Q: The target is an HTH MerR-type domain-containing protein from Mycobacteriales, possibly just one domain of it, and the binder is a nanobody.

Target sequence: MTIDVLPRSRRGVYGIAVTSELTGIGPQTLRLYERRGLLTPARTSGGTRRYSDDDLSRLARIAQLMDDGVNVAGIQRILALESENAELASRLEVRGDTPAQ

Starting nanobody: QVQLQESGGGLVQAGGSLRLSCAASGSIYRVSIMGWYRQAPGKQRELLASIISPRNINYADSVKDRFTISRDNAKNTVYLQINSLKPEDTAVYYCNSLVTDRTGRSGDYWGQGTQVTVSS

In silico complex, binder last:
Amino acid sequence: MTIDVLPRSRRGVYGIAVTSELTGIGPQTLRLYERRGLLTPARTSGGTRRYSDDDLSRLARIAQLMDDGVNVAGIQRILALESENAELASRLEVRGDTPAQ
Amino acid sequence: QVQLQESGGGLVQAGGSLRLSCAASGSIYRVSIMGWYRQAPGKQRELLASIISPRNINYADSVKDRFTISRDNAKNTVYLQINSLKPEDTAVYYCNSLVTDRTGRSGDYWGQGTQVTVSS
Repeated sequence: MTIDVLPRSRRGVYGIAVTSELTGIGPQTLRLYERRGLLTPARTSGGTRRYSDDDLSRLARIAQLMDDGVNVAGIQRILALESENAELASRLEVRGDTPAQ
Repeated sequence: QVQLQESGGGLVQAGGSLRLSCAASGSIYRVSIMGWYRQAPGKQRELLASIISPRNINYADSVKDRFTISRDNAKNTVYLQINSLKPEDTAVYYCNSLVTDRTGRSGDYWGQGTQVTVSS
């Protein structure tokens, strides 16, 4: 029997305190971002938040955009577009296609 | 595959300065968080500084008066200026980065380390 596991980048490994230290974003602000739908961290069976490397990357990007003066609605749109762009780029790299001339 | 490479270490006299560099290369979409750690013999590795942006920088209290972190996003490179060096700063200095690769997966990457030795 094979046990399915999440990719390492999506595994919830960081607690809220460690995530706050690594990102410089306070715990109350982390909860606010979750409430606003900017990220959805995993939860333990006991309900404790666990952040992944992908979550930390997303939080770092949110922090940069906030510093640039982008509001929450704009941040959500930018993150969605960046995710779509990364997905398209991944498809090109996996295919290994040679451009037609 | 993402690789981090430190440079700029070496032997320096107490009171001197060094500038450490760390370049990220490989399948990179974005470098999110860059940082510096050090580990002296027999001691635990300690975080010295991390940077997301010029407005989002964190320093350990022990070094905040003497060390300055910066990054060049065009080169995916982080720098650590280390001033007023003391013999107790002797350690291996490690670069660390949270990197999103071109498949869209984020991971925590480490360099091989660069030795800084401060003579009295």

How does the starting design sit?

A: All structures and binding outcomes here are computed, not measured. Numbering is sequential along each chain, with no antibody scheme.

The nanobody lies mainly against the target's helical stretch from D53 to D67. In CDR1, R30 forms a salt bridge with the target's E82, S32 hydrogen-bonds to its S57, and I33 rests on its A60. In CDR2, I52 lies against the target's T23, A60 and Q64, and S53 hydrogen-bonds to its D67. In CDR3, L98 covers the target's D53, L56 and S57, while S106 hydrogen-bonds to its D54.

Q: Would R30->F + R105->I make the nanobody bind any differently?

A: Yes, more weakly, by prediction. F30 gives up arginine's salt bridge to the target's E82 and lies across A60, R61 and Q64. In CDR3, R105 rests on the target's S9, which I105 only grazes. Losing positive charge near an acidic surface may matter, but either edit could be responsible.

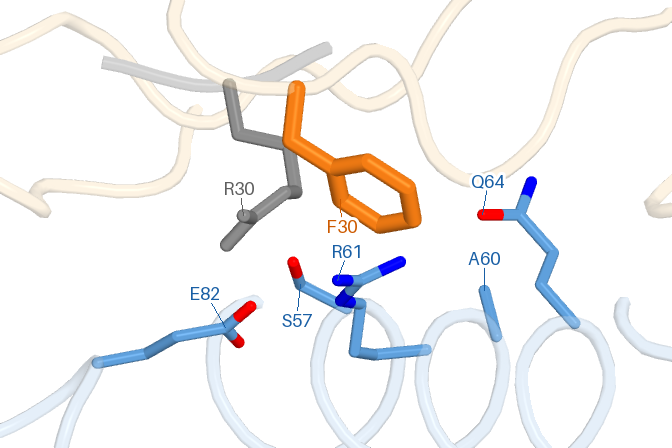
R30->F by the target's A60, R61, Q64 and E82, with the old side chain gray, the new one orange and target residues blue. Here and below, any dashes link polar atoms that lie close in one sampled model; the text counts only contacts that most of the models share.

Q: Is there any binding benefit from R102->N?

A: No benefit and no harm are predicted, so the starting design stays. R102 in CDR3 leans on the target's E93, while the shorter asparagine finds no lasting partner. The binder's R30 also loses its salt bridge, and its L47 and N58 pick up the target's E21, so the changes may offset each other.

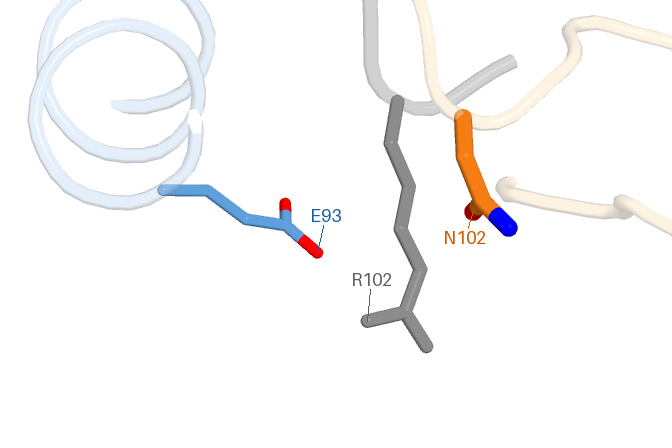
R102->N beside the target's E93.

Q: Does S32->N + T103->V improve recognition of the target?

A: Yes, predicted recognition improves, and this becomes the best design so far. N32 keeps serine's hydrogen bond to the target's S57. In CDR3, valine replaces threonine's hydroxyl with a methyl and settles on the target's S90, previously only brushed. The binder's I52 also gains the target's A63, though it loses a backbone bond to Q64. Closer packing may explain the gain, but neither edit can be credited alone.

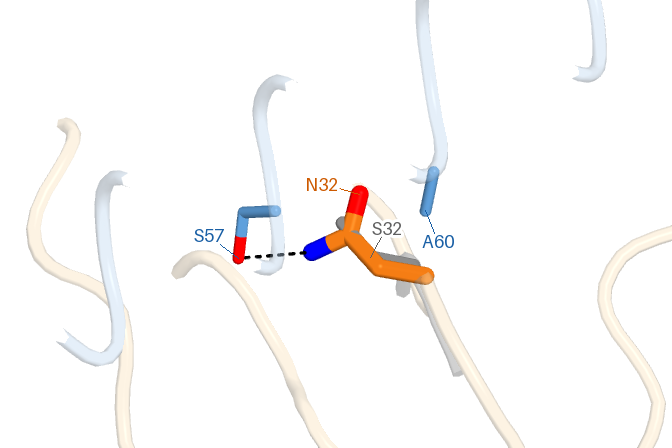
S32->N with the target's S57 and A60.

Q: What does I52->L + R105->Y do to complex formation?

A: It is predicted to be strongly disfavoured. Leucine keeps the target's T23 and A60 but loses A63 and Q64, and the binder's I33 slips off A60. Y105 gains packing on the target's P7 and S9, where arginine is barely in contact. Isoleucine's branching may fit better between the helices, although the tyrosine could share the blame.

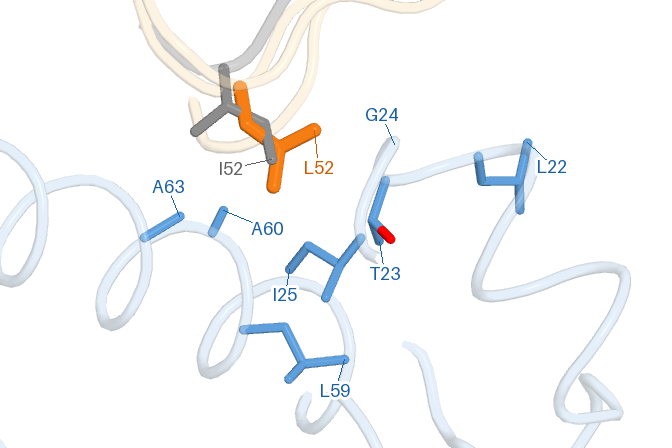
I52->L among the target's T23, A60 and A63.

Q: Does N56->G + V103->D hurt or help?

A: It hurts predicted binding badly. Beforehand, N56 in CDR2 skims the target's A63 and D67, and V103 sits on its S90. The mutant has no reliable placement, so its contacts are unknown. Glycine could loosen the loop, and aspartate could be repelled by the target's nearby E93.

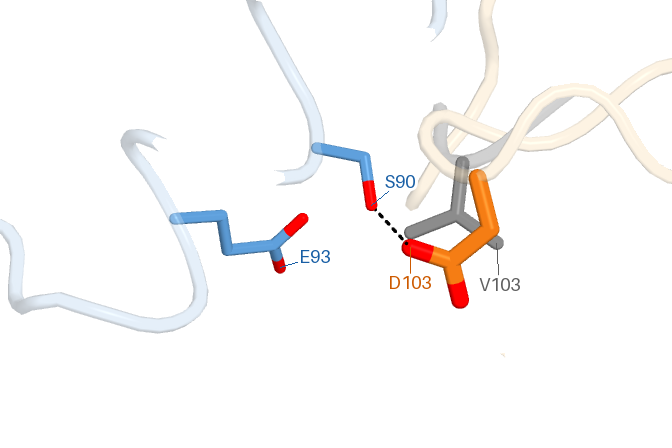
V103->D near the target's S90 and E93.

Q: Would N32->W + N56->F bind any differently from the best design so far?

A: No, the prediction is essentially the same, and neither edit is kept. W32 trades the hydrogen bond to the target's S57 for broad contact with S57, A60, R61 and Q64. F56 lies on the target's I25, A63 and D67, where asparagine hardly engages. Meanwhile the binder's R30 and I33 lose contacts, so the rings may displace as much as they add.

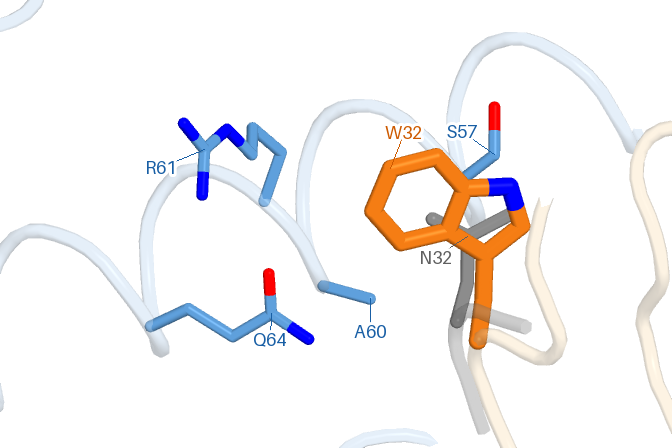
N32->W over the target's S57, A60, R61 and Q64.

Q: Does R105->I + S106->A bring any binding benefit?

A: None. The pair is a large predicted liability, and the mutant finds no dependable pose. R105 only brushes the target's S9 and D54, but S106 hydrogen-bonds to its D54 and S57 and rests against D53. Alanine lacks the hydroxyl for side-chain bonds, a plausible cause, though the arginine's charge disappears too.

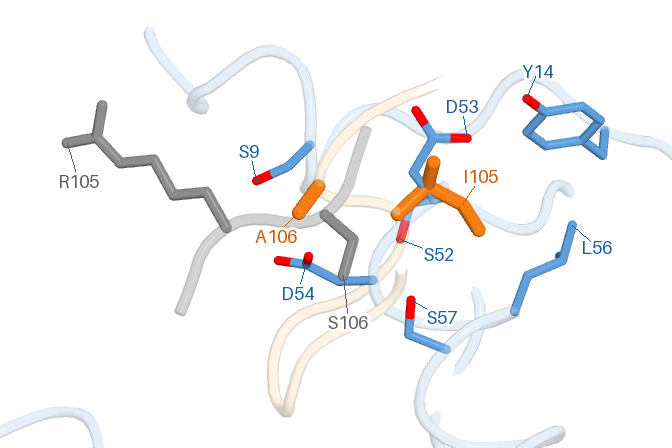
S106->A + R105->I laid onto the earlier design's pose, near the target's S9, D53, D54 and S57.

Q: Does D108->N confer better recognition?

A: Yes, predicted recognition improves, making this the best design so far. D108 in CDR3 scarcely meets the target's Y14 and D53, whereas N108 hydrogen-bonds to both. The amide probably helps by removing repulsion with D53 and supplying a hydrogen-bond donor. The binder's S50 also gains bonds to the backbone of the target's E21 and L22.

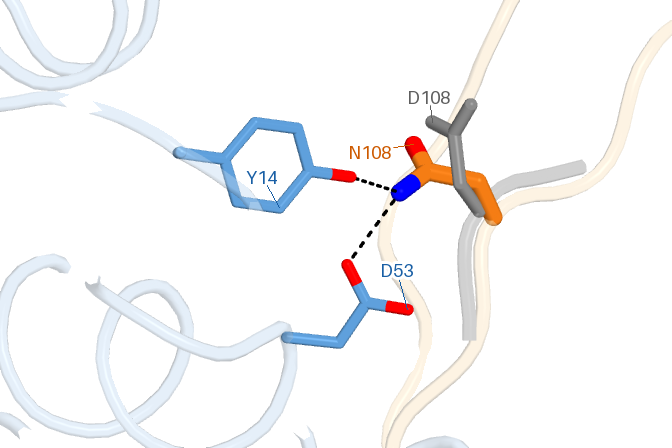
D108->N with the target's Y14 and D53.

Q: How does I33->F + R105->I affect complex formation?

A: The complex is predicted to be far less favoured. I33 lightly touches the target's L22, T23, L56 and A60, and F33 presses on L22 and L56. The binder's R30 loses its salt bridge, and I105, like the arginine, barely reaches the target. The ring may be too bulky, but every mutant with I105 so far also fares worse.

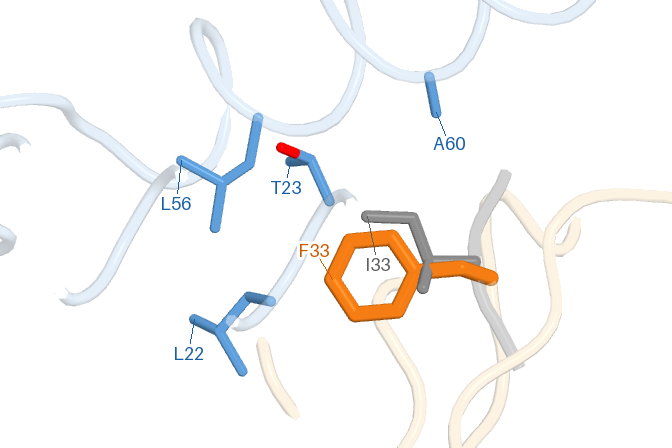
I33->F among the target's L22, T23, L56 and A60.

Q: Does L98->E + R102->V help or hurt?

A: It hurts predicted binding greatly. L98 covers the target's D53, L56 and S57, while E98 loses S57 and puts a negative charge beside D53. The binder's N108 also loses its bond to the target's Y14. Position 102 is marginal with either side chain and tolerated asparagine earlier, so glutamate is the likelier cause.

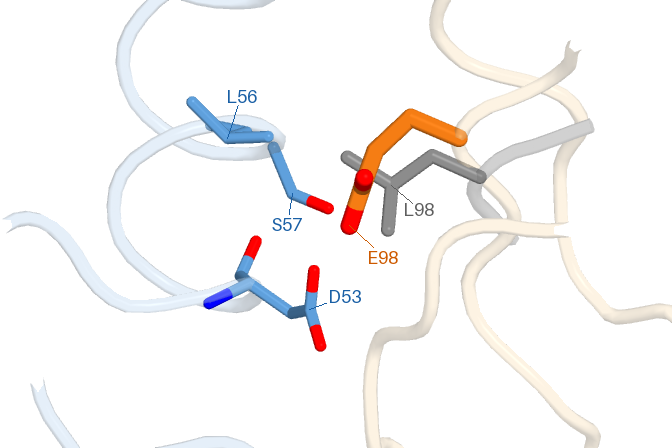
L98->E against the target's D53, L56 and S57.

Q: Would N32->T + I52->N change the binding?

A: Yes, it is predicted to weaken. T32 keeps the target's A60 but loses the hydrogen bond to S57. N52 forms bonds to the target's Q64 and the backbone of A60, but leaves T23 and A63. The binder's S50 and N58 also lose their bonds to the target's backbone around E21. The new polar contacts apparently do not repay these losses.

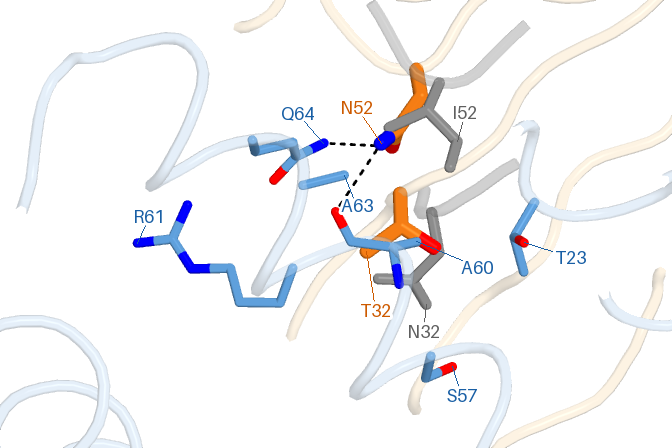
I52->N + N32->T near the target's T23, S57, A60 and Q64.

Q: Any binding benefit from I33->S + I52->F?

A: None, and the predicted cost is large. Serine loses I33's light contact with the target's L22, T23, L56 and A60. F52 keeps the target's T23 and A60 and reaches L59 in place of A63. Shrinking one hydrophobic side chain while enlarging the other may spoil the fit to this patch.

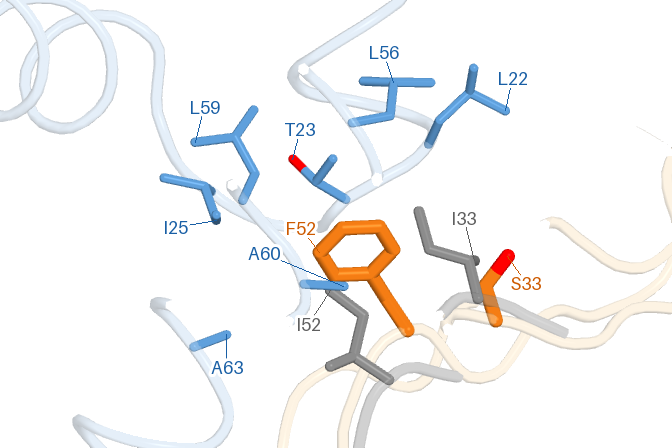
I52->F + I33->S near the target's L22, T23, L59 and A60.

Q: Does R105->K improve recognition?

A: No, predicted recognition is unaffected, and arginine stays. Both side chains only skim the target's S9 and D54. Lysine retains the positive charge, which may be what matters here, but the uncharged replacements always come with another edit, so that remains uncertain.

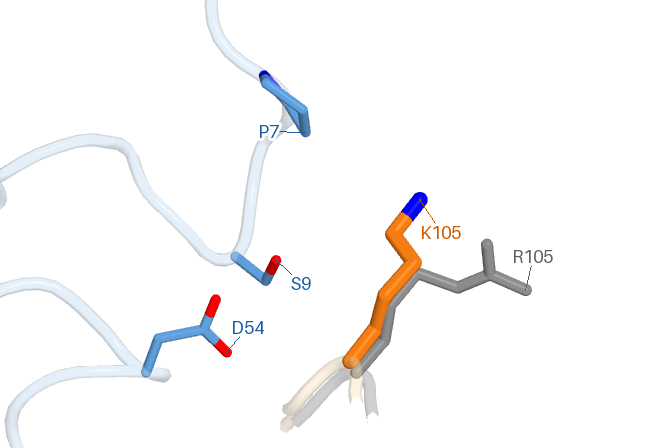
R105->K near the target's P7, S9 and D54.

Q: What is the effect of S53->Y on complex formation?

A: It is predicted to be heavily disfavoured. The binder's S53 hydrogen-bonds to the target's D67, while tyrosine loses that bond and just grazes Q64. The binder's R55 also leaves D67, and its I52 leaves A63. A small hydroxyl side chain seems to seat CDR2 on the helix in a way the long ring cannot.

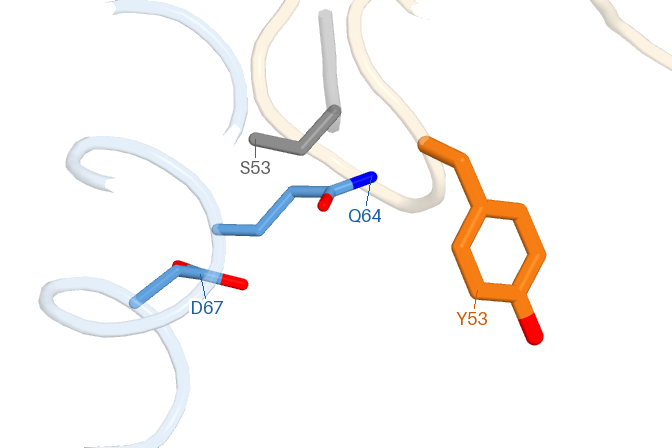
S53->Y beside the target's Q64 and D67.

Q: Does N58->L hurt or help?

A: Neither, by prediction, so it is not carried forward. N58 in CDR2 hydrogen-bonds to the backbone of the target's E21, whereas leucine rests on G24. The binder's S50 loses its bonds to that backbone too, which suggests they are replaceable.

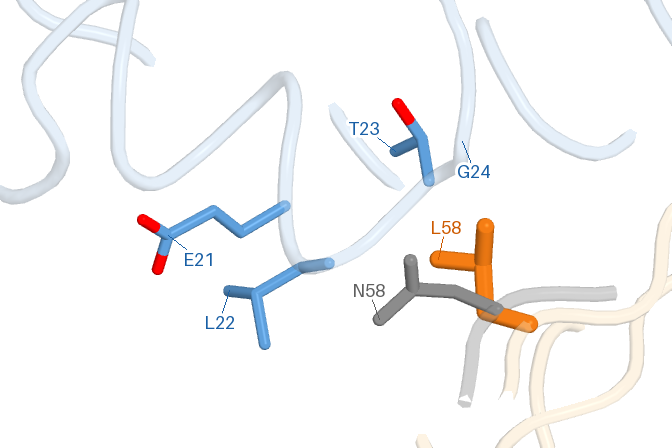
N58->L along the target's E21, L22, T23 and G24.

Q: Would L98->S leave the binding any different?

A: Yes, it is expected to be much weaker. Serine hardly reaches the target's D53, L56 and S57, which leucine covers, and the binder's N32 loses its bond to S57. No charge is added this time, so leucine's nonpolar bulk itself appears important.

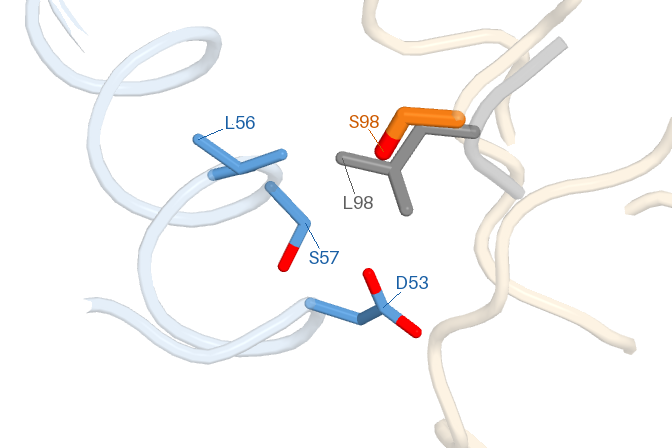
L98->S with the target's D53, L56 and S57.

Q: Is there a binding benefit from T100->E + G107->A?

A: Yes, a predicted benefit, and this becomes the best design so far. The contacts do not readily explain it. E100 loses threonine's hydrogen bond to the target's S57, and A107, like glycine, only brushes its D53. The binder's S106 loosens its hold on the target's D54, while its I33, L47 and S50 gain packing on L56, E21 and L22, respectively. Alanine might stiffen CDR3, but the edits are not tested separately.

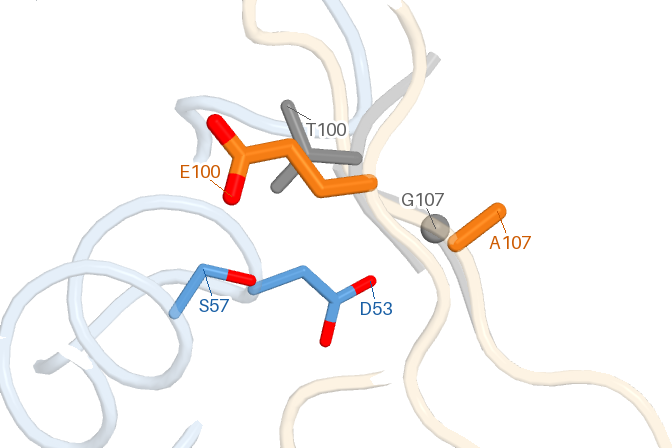
T100->E + G107->A near the target's D53 and S57.

Q: Does I57->N confer improved recognition?

A: No, predicted recognition is about the same, and isoleucine stays. Either side chain at this CDR2 position barely reaches the target's G24, so its polarity probably matters little.

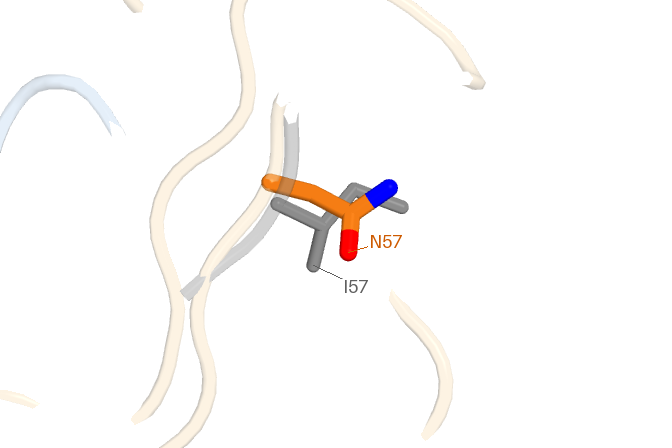
I57->N, with no target residue close enough to be drawn.

Q: Which design is best overall?

A: The one carrying S32->N + T100->E + T103->V + G107->A + D108->N. It is predicted to bind far better than the start, with a confidently modelled interface.

Final nanobody: QVQLQESGGGLVQAGGSLRLSCAASGSIYRVNIMGWYRQAPGKQRELLASIISPRNINYADSVKDRFTISRDNAKNTVYLQINSLKPEDTAVYYCNSLVEDRVGRSANYWGQGTQVTVSS

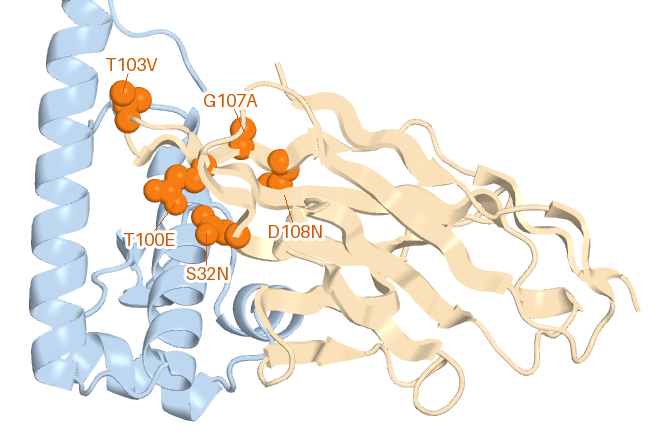
The whole final complex, with the target pale blue, the binder pale orange and side chains that differ from the start as orange spheres.

Q: What does this target want from a binder?

A: The predictions favor a close nonpolar fit on the D53 to D67 helix, surrounded by compact polar groups. The clearest needs, each shown by a single edit, are leucine's bulk at binder position 98 over the target's L56, a small hydrogen-bonding serine at 53 for the target's D67, and an amide instead of an acid at 108 for its Y14 and D53.

Paired edits, less decisively, support isoleucines at binder positions 33 and 52 on the patch formed by the target's T23, L56, A60 and A63. They also support asparagine at 32 and serine at 106 for the target's S57, and valine at 103 against its S90. Positive charge at 105 may help, and in the final model the binder's R105 pairs with the target's E93. Binder positions 57, 58 and 102 tolerate the substitutions tried.

The predictions argue against acids facing the target's D53, a small side chain at binder position 98 and a bulky ring at 53. Extra contact from large aromatic side chains brings no predicted gain in any of these mutants.